Q: This face of the target mixes acidic and basic side chains with greasy and aromatic ones, so a binder has to pair charges without spoiling the oily contacts. The target is a 5'-deoxynucleotidase from Halobacteriales, possibly one domain of it: MSRVEFLCQVLDLNDVTRTGWERRGIEKPQRVAGHVWGVSLLTMLFAPEAEGVDPEKARQMAIIHDIAEAKTGDIAVGEVHQEVSISEKVEREEQAIDDLVEIAGEQIPAVEHIPSLWREFEEGETSEANFVRDMDIIEMCLMALKYERQRRYNEEVASDGTYERLDGFFATANNEITTKLGRGLLDEIEIEYKQAKPTE
The starting binder is an 80-residue minibinder: DIIELIREALADDGIEAEVSEDEDDDNVLIISAYRNGGEYNAEFDRDTEDLWPKPDQPYIGEHLFRRIDRLIKKALRRRR

Computed backbone of the complex, before any changes:
């Protein structure tokens, strides 16, 4: 096993497109690496303000939270021609994590912590996991705001969706945000999103 | 029965949910979970034991569905 091979494989995140933006016809949609960078930045900036959150652990979690997508790609769920179930998606992600760890072997000691950190994020029971999940949602909403301001989505491509424009991202976010800090950020972003939309 | 097993597993974890048979396919269960005023719908296939969230939201409650999937799998393993 090789250190360089592990590093090259995780950097494939630079080539993985965010499926949710593709489905909305977003021109030059964000890549997963760009998403992870944004979540990591938000975590760095706001974790010190979050009660009960260890900022170093939260930053590490944010950096690796989508690392399995280097192998699986960004698998969308809830599609009309449903490609995978939740169980299959989780199984593929777990296998991807195991494969990445095996490639690194003992050559990169820090890699041994990735599986447990990733699982903690997926289980969503710790303060750090809940905080990083909120930053993940906030990054999505910030990107939706940016795309709305740029008018980058194509309504014809999204014609089989149930939401106008990019509203669906905010509908989900409003129900899923759990931290006080995340709620405050979401409220500010949503005000700006509504102002960016055309008036009727 | 499997419906009650799932209901109990979700309730024990504090998840408010309804579980019923699909009207058109008795191998499919409809799971409706409620969280923060939102409704999250999925189909559970008895034969494959797969959970399939309903479509229509780009980043819909996937974390909740992952938790539901874990709870169901755990409950089914205990039964075996």
């Amino acid at each position: 096993m090789s250190r360089v091979e592990f590093l090259c494989q995780v950097l494939d995140l630079n080539d993985v497109t965010r499926t949710g933006w593709e489905r909305r016809g977003i021109e030059k949609p964000q890549r997963v690496a760009g998403h992870v960078w944004g979540v990591s930045l938000l975590t760095m900036l706001f974790a010190p303000e979050a009660e009960g959150v260890d900022p170093e652990k939260a930053r590490q979690m944010a950096i690796i939270h989508d690392i399995a997508e280097a192998k699986t790609g960004d698998i969308a769920v809830g599609e009309v021609h449903q490609e995978v179930s939740i169980s299959e998606k989780v199984e593929r992600e777990e296998q991807a994590i195991d494969d990445l760890v095996e490639i690194a072997g003992e050559q990169i000691p820090a890699v041994e912590h990735i599986p447990s950190l990733w699982r903690e994020f997926e289980e969503g029971e710790t303060s750090e996991a809940n905080f990083v999940r909120d930053m993940d949602i906030i990054e999505m909403c910030l990107m939706a705001l940016k795309y709305e301001r740029q008018r980058r989505y194509n309504e014809e491509v999204a014609s089989d969706g149930t939401y106008e424009r990019l509203d669906g991202f905010f509908a989900t976010a409003n129900n899923e945000i759990t931290t006080k800090l995340g709620r405050g950020l979401l409220d500010e972003i949503e005000i700006e999103y509504k102002q960016a939309k055309p008036t009727e | 029965d499997i419906i009650e097993l799932i209901r109990e597993a979700l309730a024990d974890d504090g998840i408010e949910a309804e579980v019923s048979e699909d009207e058109d396919d008795d191998n499919v269960l409809i799971i409706s979970a409620y969280r923060n005023g939102g409704e999250y719908n999925a189909e559970f296939d008895r034969d494959t034991e797969d959970l399939w969230p309903k479509p229509d939201q780009p980043y819909i409650g996937e974390h909740l569905f992952r938790r539901i999937d874990r709870l169901i799998k755990k409950a089914l393993r205990r039964r075996r």
How far can the answers be trusted?

A: Every structure and every verdict on binding here is computed, not measured. Whether any of these designs really binds is unknown.

Q: Round one, from the starting sequence: would L51A, K54D and D69S together tighten or loosen the grip on the target?

A: Loosen it badly, by prediction. In the parent sequence, strand residue L51 pairs backbone to backbone with the target's I86, and helix residue D69 H-bonds to S87. K54 hardly reaches the target. The altered binder has no reliably predicted pose, so contacts can't explain the drop. The parent sequence stays.

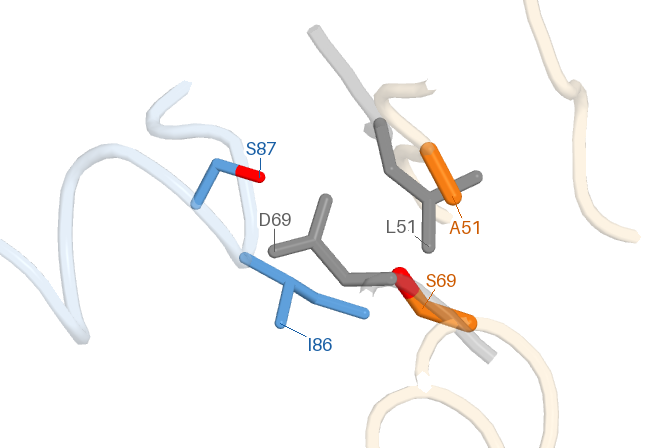
L51A and D69S near the target's I86 and S87, with the old side chains gray, the new ones orange and the target blue. Each close-up shows one of several predicted models, with close polar atoms joined by dashes; the text goes by what most predictions agree on, which may be fewer bonds.

Q: Does the pair Y59A and D69Y leave binding intact?

A: No, the prediction is weaker binding. Y59, on a helix, only grazes the target's T172, and A59 holds nothing steadily. Y69 still rests on I86 and S87 but loses D69's H-bond to S87, and binder neighbors R70 and K73 lose H-bonds too. Perhaps the bulky ring crowds a spot that suits a small polar group. The parent sequence is kept.

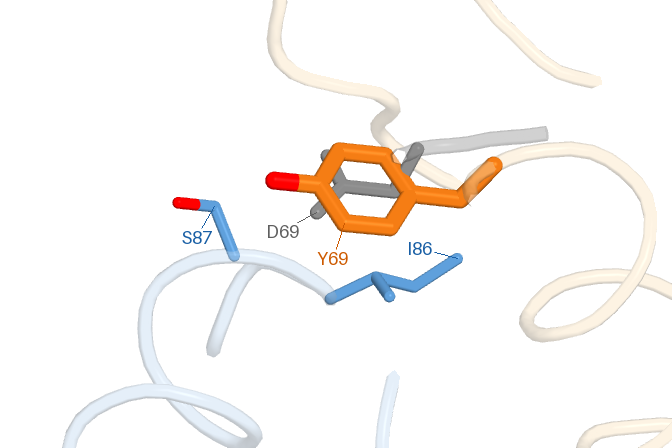
D69Y beside the target's I86 and S87.

Q: Quick q: do G37L, W52Y and Y59W make the binder bind the target better?

A: No, predicted binding stays about the same. W59 gains contact with the target's Y163, G168 and T172, while Y52, on a strand, keeps V84 and S85 but gives up Q82 and E83. L37, in a loop, merely nears N175. Gains and losses may cancel. The parent sequence is unchanged.

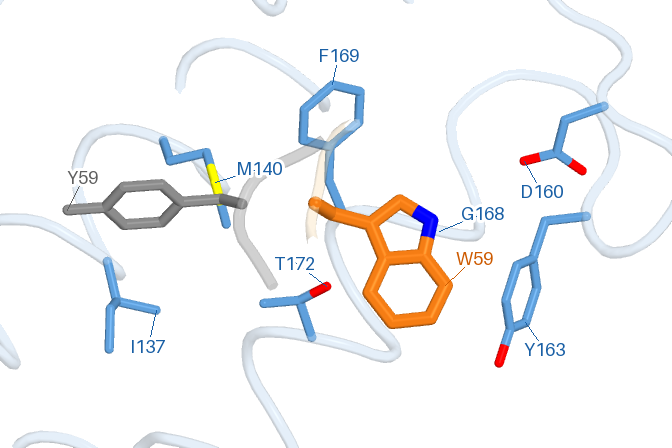
Y59W among the target's I137, M140, D160, Y163, G168, F169 and T172.

Q: Would Y40K, D56V and Q57Y tighten or loosen the grip?

A: Neither, likely; the prediction is about level. On its strand, K40 gains a salt bridge with the target's E176. On the helix, V56 now touches G78 and E79, but Y57 gives up Q57's contact with Y163. The whole pose shifts, so the new charge pair may simply be offset by losses elsewhere. The substitutions are not carried forward.

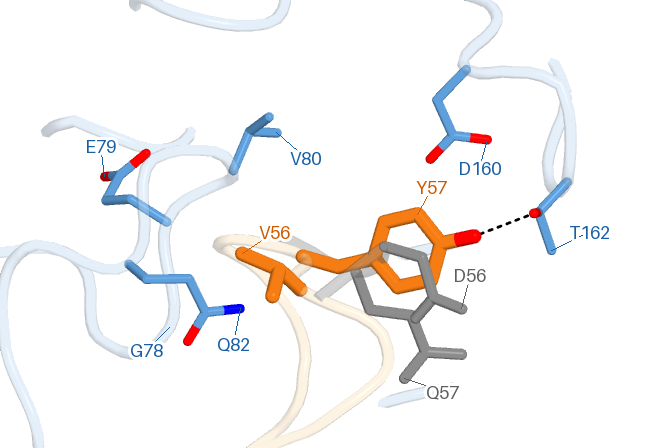
D56V and Q57Y near the target's G78, E79, V80, Q82, D160 and T162, with the old binder laid onto the new pose.

Q: Do R35K and I60Y leave binding intact?

A: Yes, and they are predicted to improve it. K35, on a strand, keeps R35's salt bridge with the target's E176. In a loop, I60 barely meets T172, whereas Y60 lies against it and its backbone H-bonds to it. The larger side chain probably offers more surface, though the round doesn't separate the two substitutions. Both enter the parent sequence.

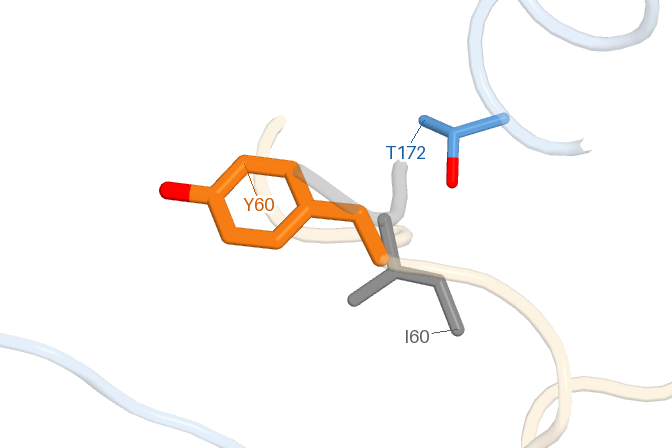
I60Y against the target's T172.

Q: Quick q: with those in place, do G61I and F65E make the binder bind better?

A: No, it is predicted to bind far worse. Helix residue F65 sits on the target's I86, and E65 stays there, but a charged acid is likely a poor partner for a greasy isoleucine. I61 adds only a glancing touch on T172. The pose also shifts, and the binder's N36 and Y40 lose H-bonds to N175. The parent sequence stands.

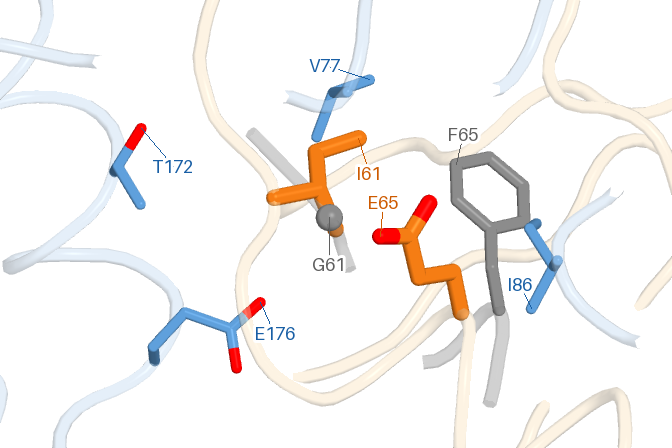
G61I and F65E near the target's V77, I86, T172 and E176.

Q: Would Y40Q and P58L tighten or loosen the grip?

A: Loosen it, the model predicts. Y40 H-bonds to the target's N175 and E176; Q40 keeps only N175. At the helix, P58's backbone H-bond to Y163 disappears, and L58 just skims R23 and G78. Fewer polar contacts may be the cause, but the pose moves and the two changes aren't separated. Neither is kept.

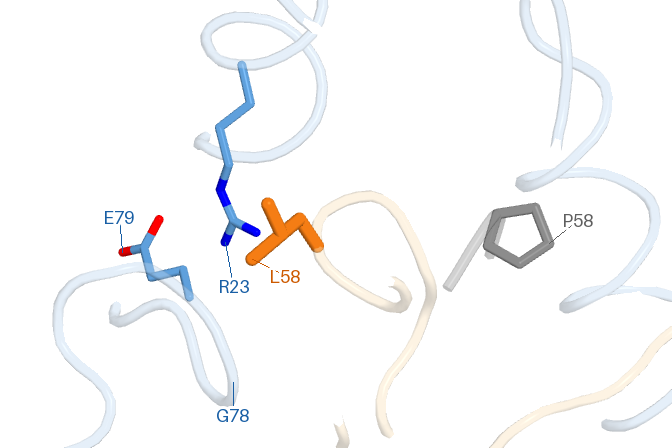
P58L near the target's R23, G78 and E79, with the old binder laid onto the new pose.

Q: Do Y59H, Y60D and F65Y leave binding intact?

A: Yes, essentially untouched, by prediction. D60 gives up Y60's firm contact and backbone H-bond with the target's T172, and H59 makes only light contacts. Y65 keeps I86 and adds V77, as an aromatic ring can on a greasy patch. That gain may offset the losses. The parent sequence remains as it was.

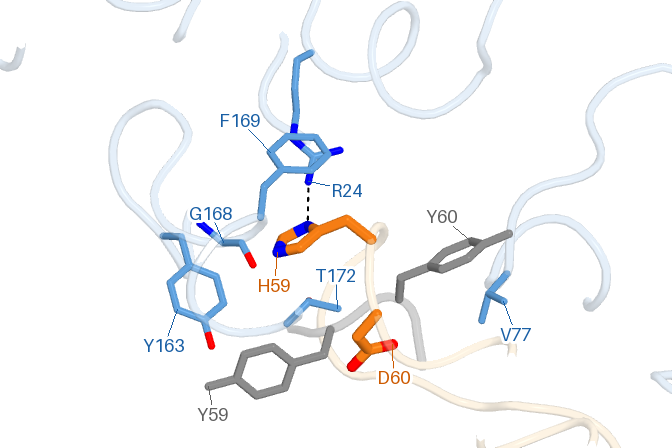
Y59H and Y60D near the target's R24, V77, Y163, G168, F169 and T172, with the old binder laid onto the new pose.

Q: Quick q: do W52Y and D69N make the binder bind the target better?

A: Yes, predicted binding goes up. Y52 keeps the target's V84 and S85 while releasing Q82 and E83. N69 keeps both the I86 contact and the H-bond to S87; its neutral amide can evidently do that job without the acid's charge. Binder R70 also gains a salt bridge with E122. Which substitution matters more is unresolved. Both join the parent sequence.

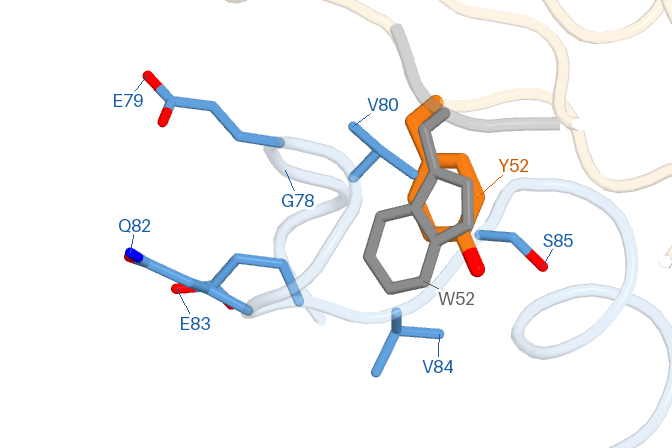
W52Y near the target's G78, E79, V80, Q82, E83, V84 and S85.

Q: Would D50K and P58Q tighten or loosen the grip?

A: Loosen it, according to the prediction. On its strand, D50 H-bonds to the target's S85; K50 loses that and forms a salt bridge with E88 instead. Q58 gains contact with A76 and V77 and an H-bond to V77's backbone. The contacts look like a fair trade, so they don't explain the loss. The parent sequence holds.

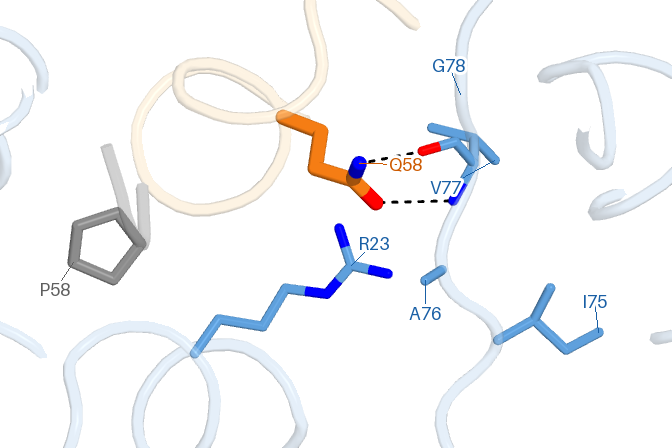
P58Q near the target's R23, I75, A76, V77 and G78, with the old binder laid onto the new pose.

Q: Do N36G, P58Q and Y59F leave binding intact?

A: Yes, and they are predicted to improve it. G36, in a loop, gives up N36's H-bond to the backbone of the target's N175. Q58 again meets A76 and V77. F59 settles among R18, G20, W21, M140 and F169, where a ring without a hydroxyl probably suits the greasy surroundings. The pose shifts, so credit stays shared. All three are carried forward.

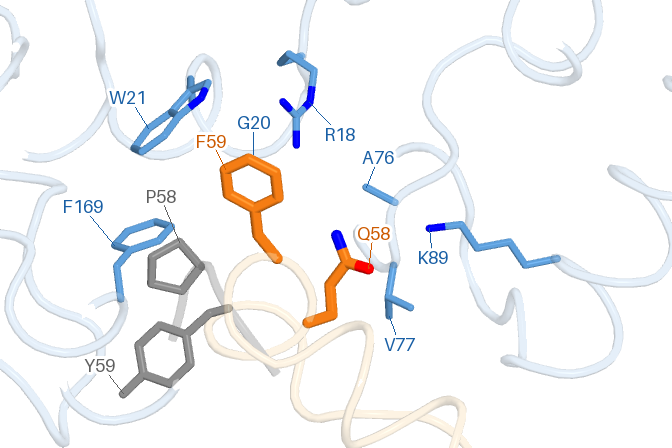
P58Q and Y59F near the target's R18, G20, W21, A76, V77, K89 and F169.

Q: Quick q: do Q58H and R70D make the binder bind better?

A: No, it is predicted to bind far worse. H58 keeps the target's V77 and swaps A76 for R23. On the next helix, R70 has a salt bridge with E122 and touches E123; D70 holds nothing steadily. An acid facing acids likely repels. The parent sequence stays put.

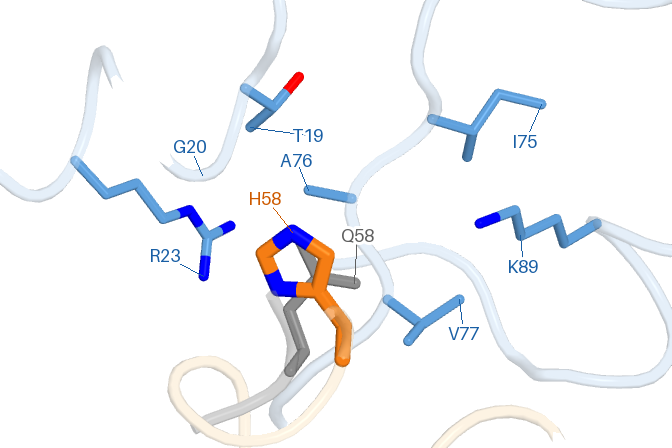
Q58H near the target's T19, G20, R23, I75, A76, V77 and K89.

Q: Would Q57L and R66Q tighten or loosen the grip?

A: Loosen it severely, by prediction. Position 57 touches the target only lightly either way. R66, on a helix, has salt bridges with the target's E93 and E122; Q66, being uncharged, can form neither, which probably hurts. The pose shifts as well, and binder Y40 loses its hold on T172. Neither substitution is adopted.

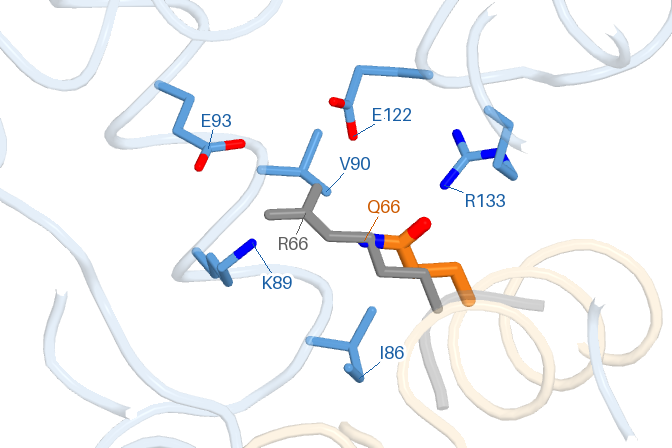
R66Q near the target's I86, K89, V90, E93, E122 and R133.

Q: Do Y40H and K73L leave binding intact?

A: Yes, binding is predicted to be about the same. H40 still H-bonds to the target's N175 and rests on T172, though its H-bond to T172 goes. L73, like K73, only brushes S87. Histidine is polar and aromatic too, which may be why it substitutes well enough. The parent sequence doesn't change.

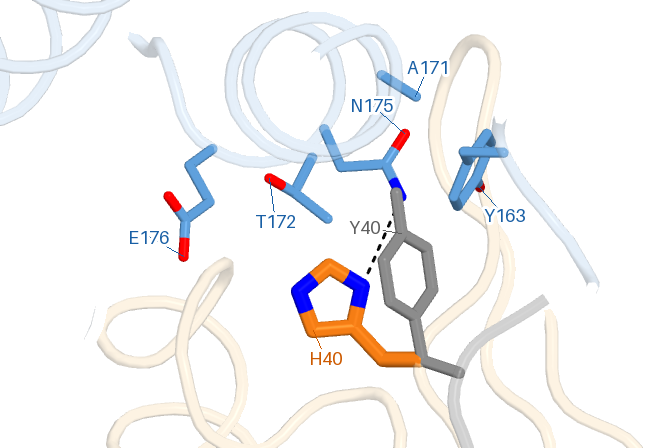
Y40H near the target's Y163, A171, T172, N175 and E176.

Q: Quick q: do D50M and N69Y make the binder bind better?

A: No, much worse binding is predicted. M50 loses D50's H-bond to the target's S85 and sits on S87 instead. Y69 touches I86, S87 and V90 but loses N69's H-bond to S87. Greasy contact seemingly doesn't replace those polar links. The parent sequence is retained.

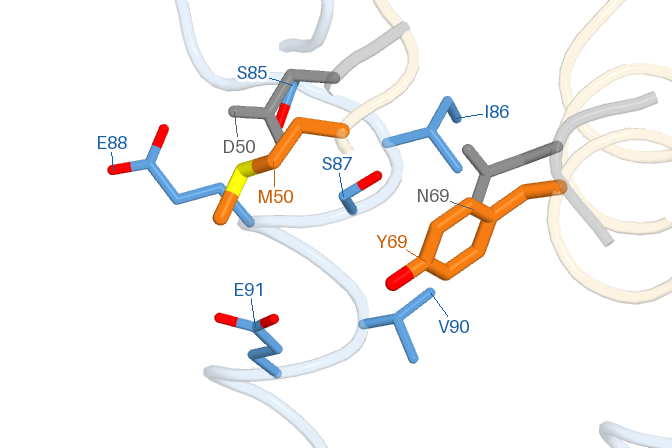
D50M and N69Y near the target's S85, I86, S87, E88, V90 and E91.

Q: Which sequence is the best overall, then?

A: The one that took in N36G, P58Q and Y59F, on top of R35K, I60Y, W52Y and D69N. It is predicted to bind far better than the starting binder: DIIELIREALADDGIEAEVSEDEDDDNVLIISAYKGGGEYNAEFDRDTEDLYPKPDQQFYGEHLFRRINRLIKKALRRRR

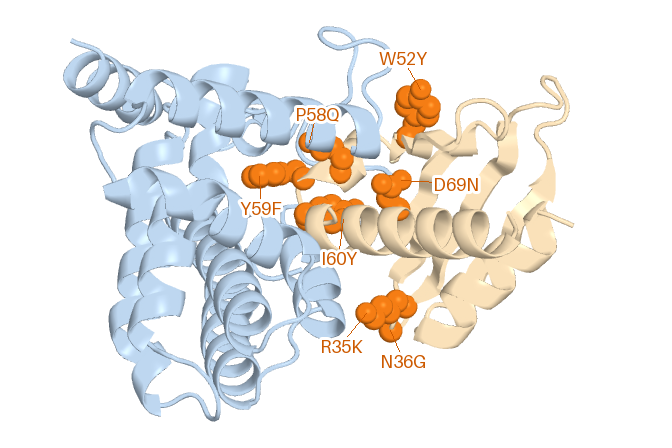
The whole complex, target pale blue and binder pale orange, with the side chains that differ from the start as orange spheres.

Q: What does this target want from a binder?

A: The predictions favor positive charge facing its acids: R66 toward E93 and E122, R70 toward E122, and K35 toward E176. Neutralizing 66 or reversing 70 comes with heavy predicted losses, though always alongside another substitution.

Near I86 and S87, they favor a small polar residue that can H-bond at 69. N and D both serve, while tyrosine appears only in losing rounds. D50, H-bonded to S85, is best left alone: lysine and methionine both coincide with losses. L51 and a greasy or aromatic residue at 65 also look worth keeping, and an acid at 65 looks risky.

Around W21, M140 and F169, an aromatic side chain at 59 is favored, with phenylalanine in the best design. Y60 adds contact with T172 and its neighbors, and Q58 covers A76 and V77. Position 40 is more forgiving, since lysine and histidine both roughly hold level. Because substitutions came in groups, these remain leanings rather than proven rules.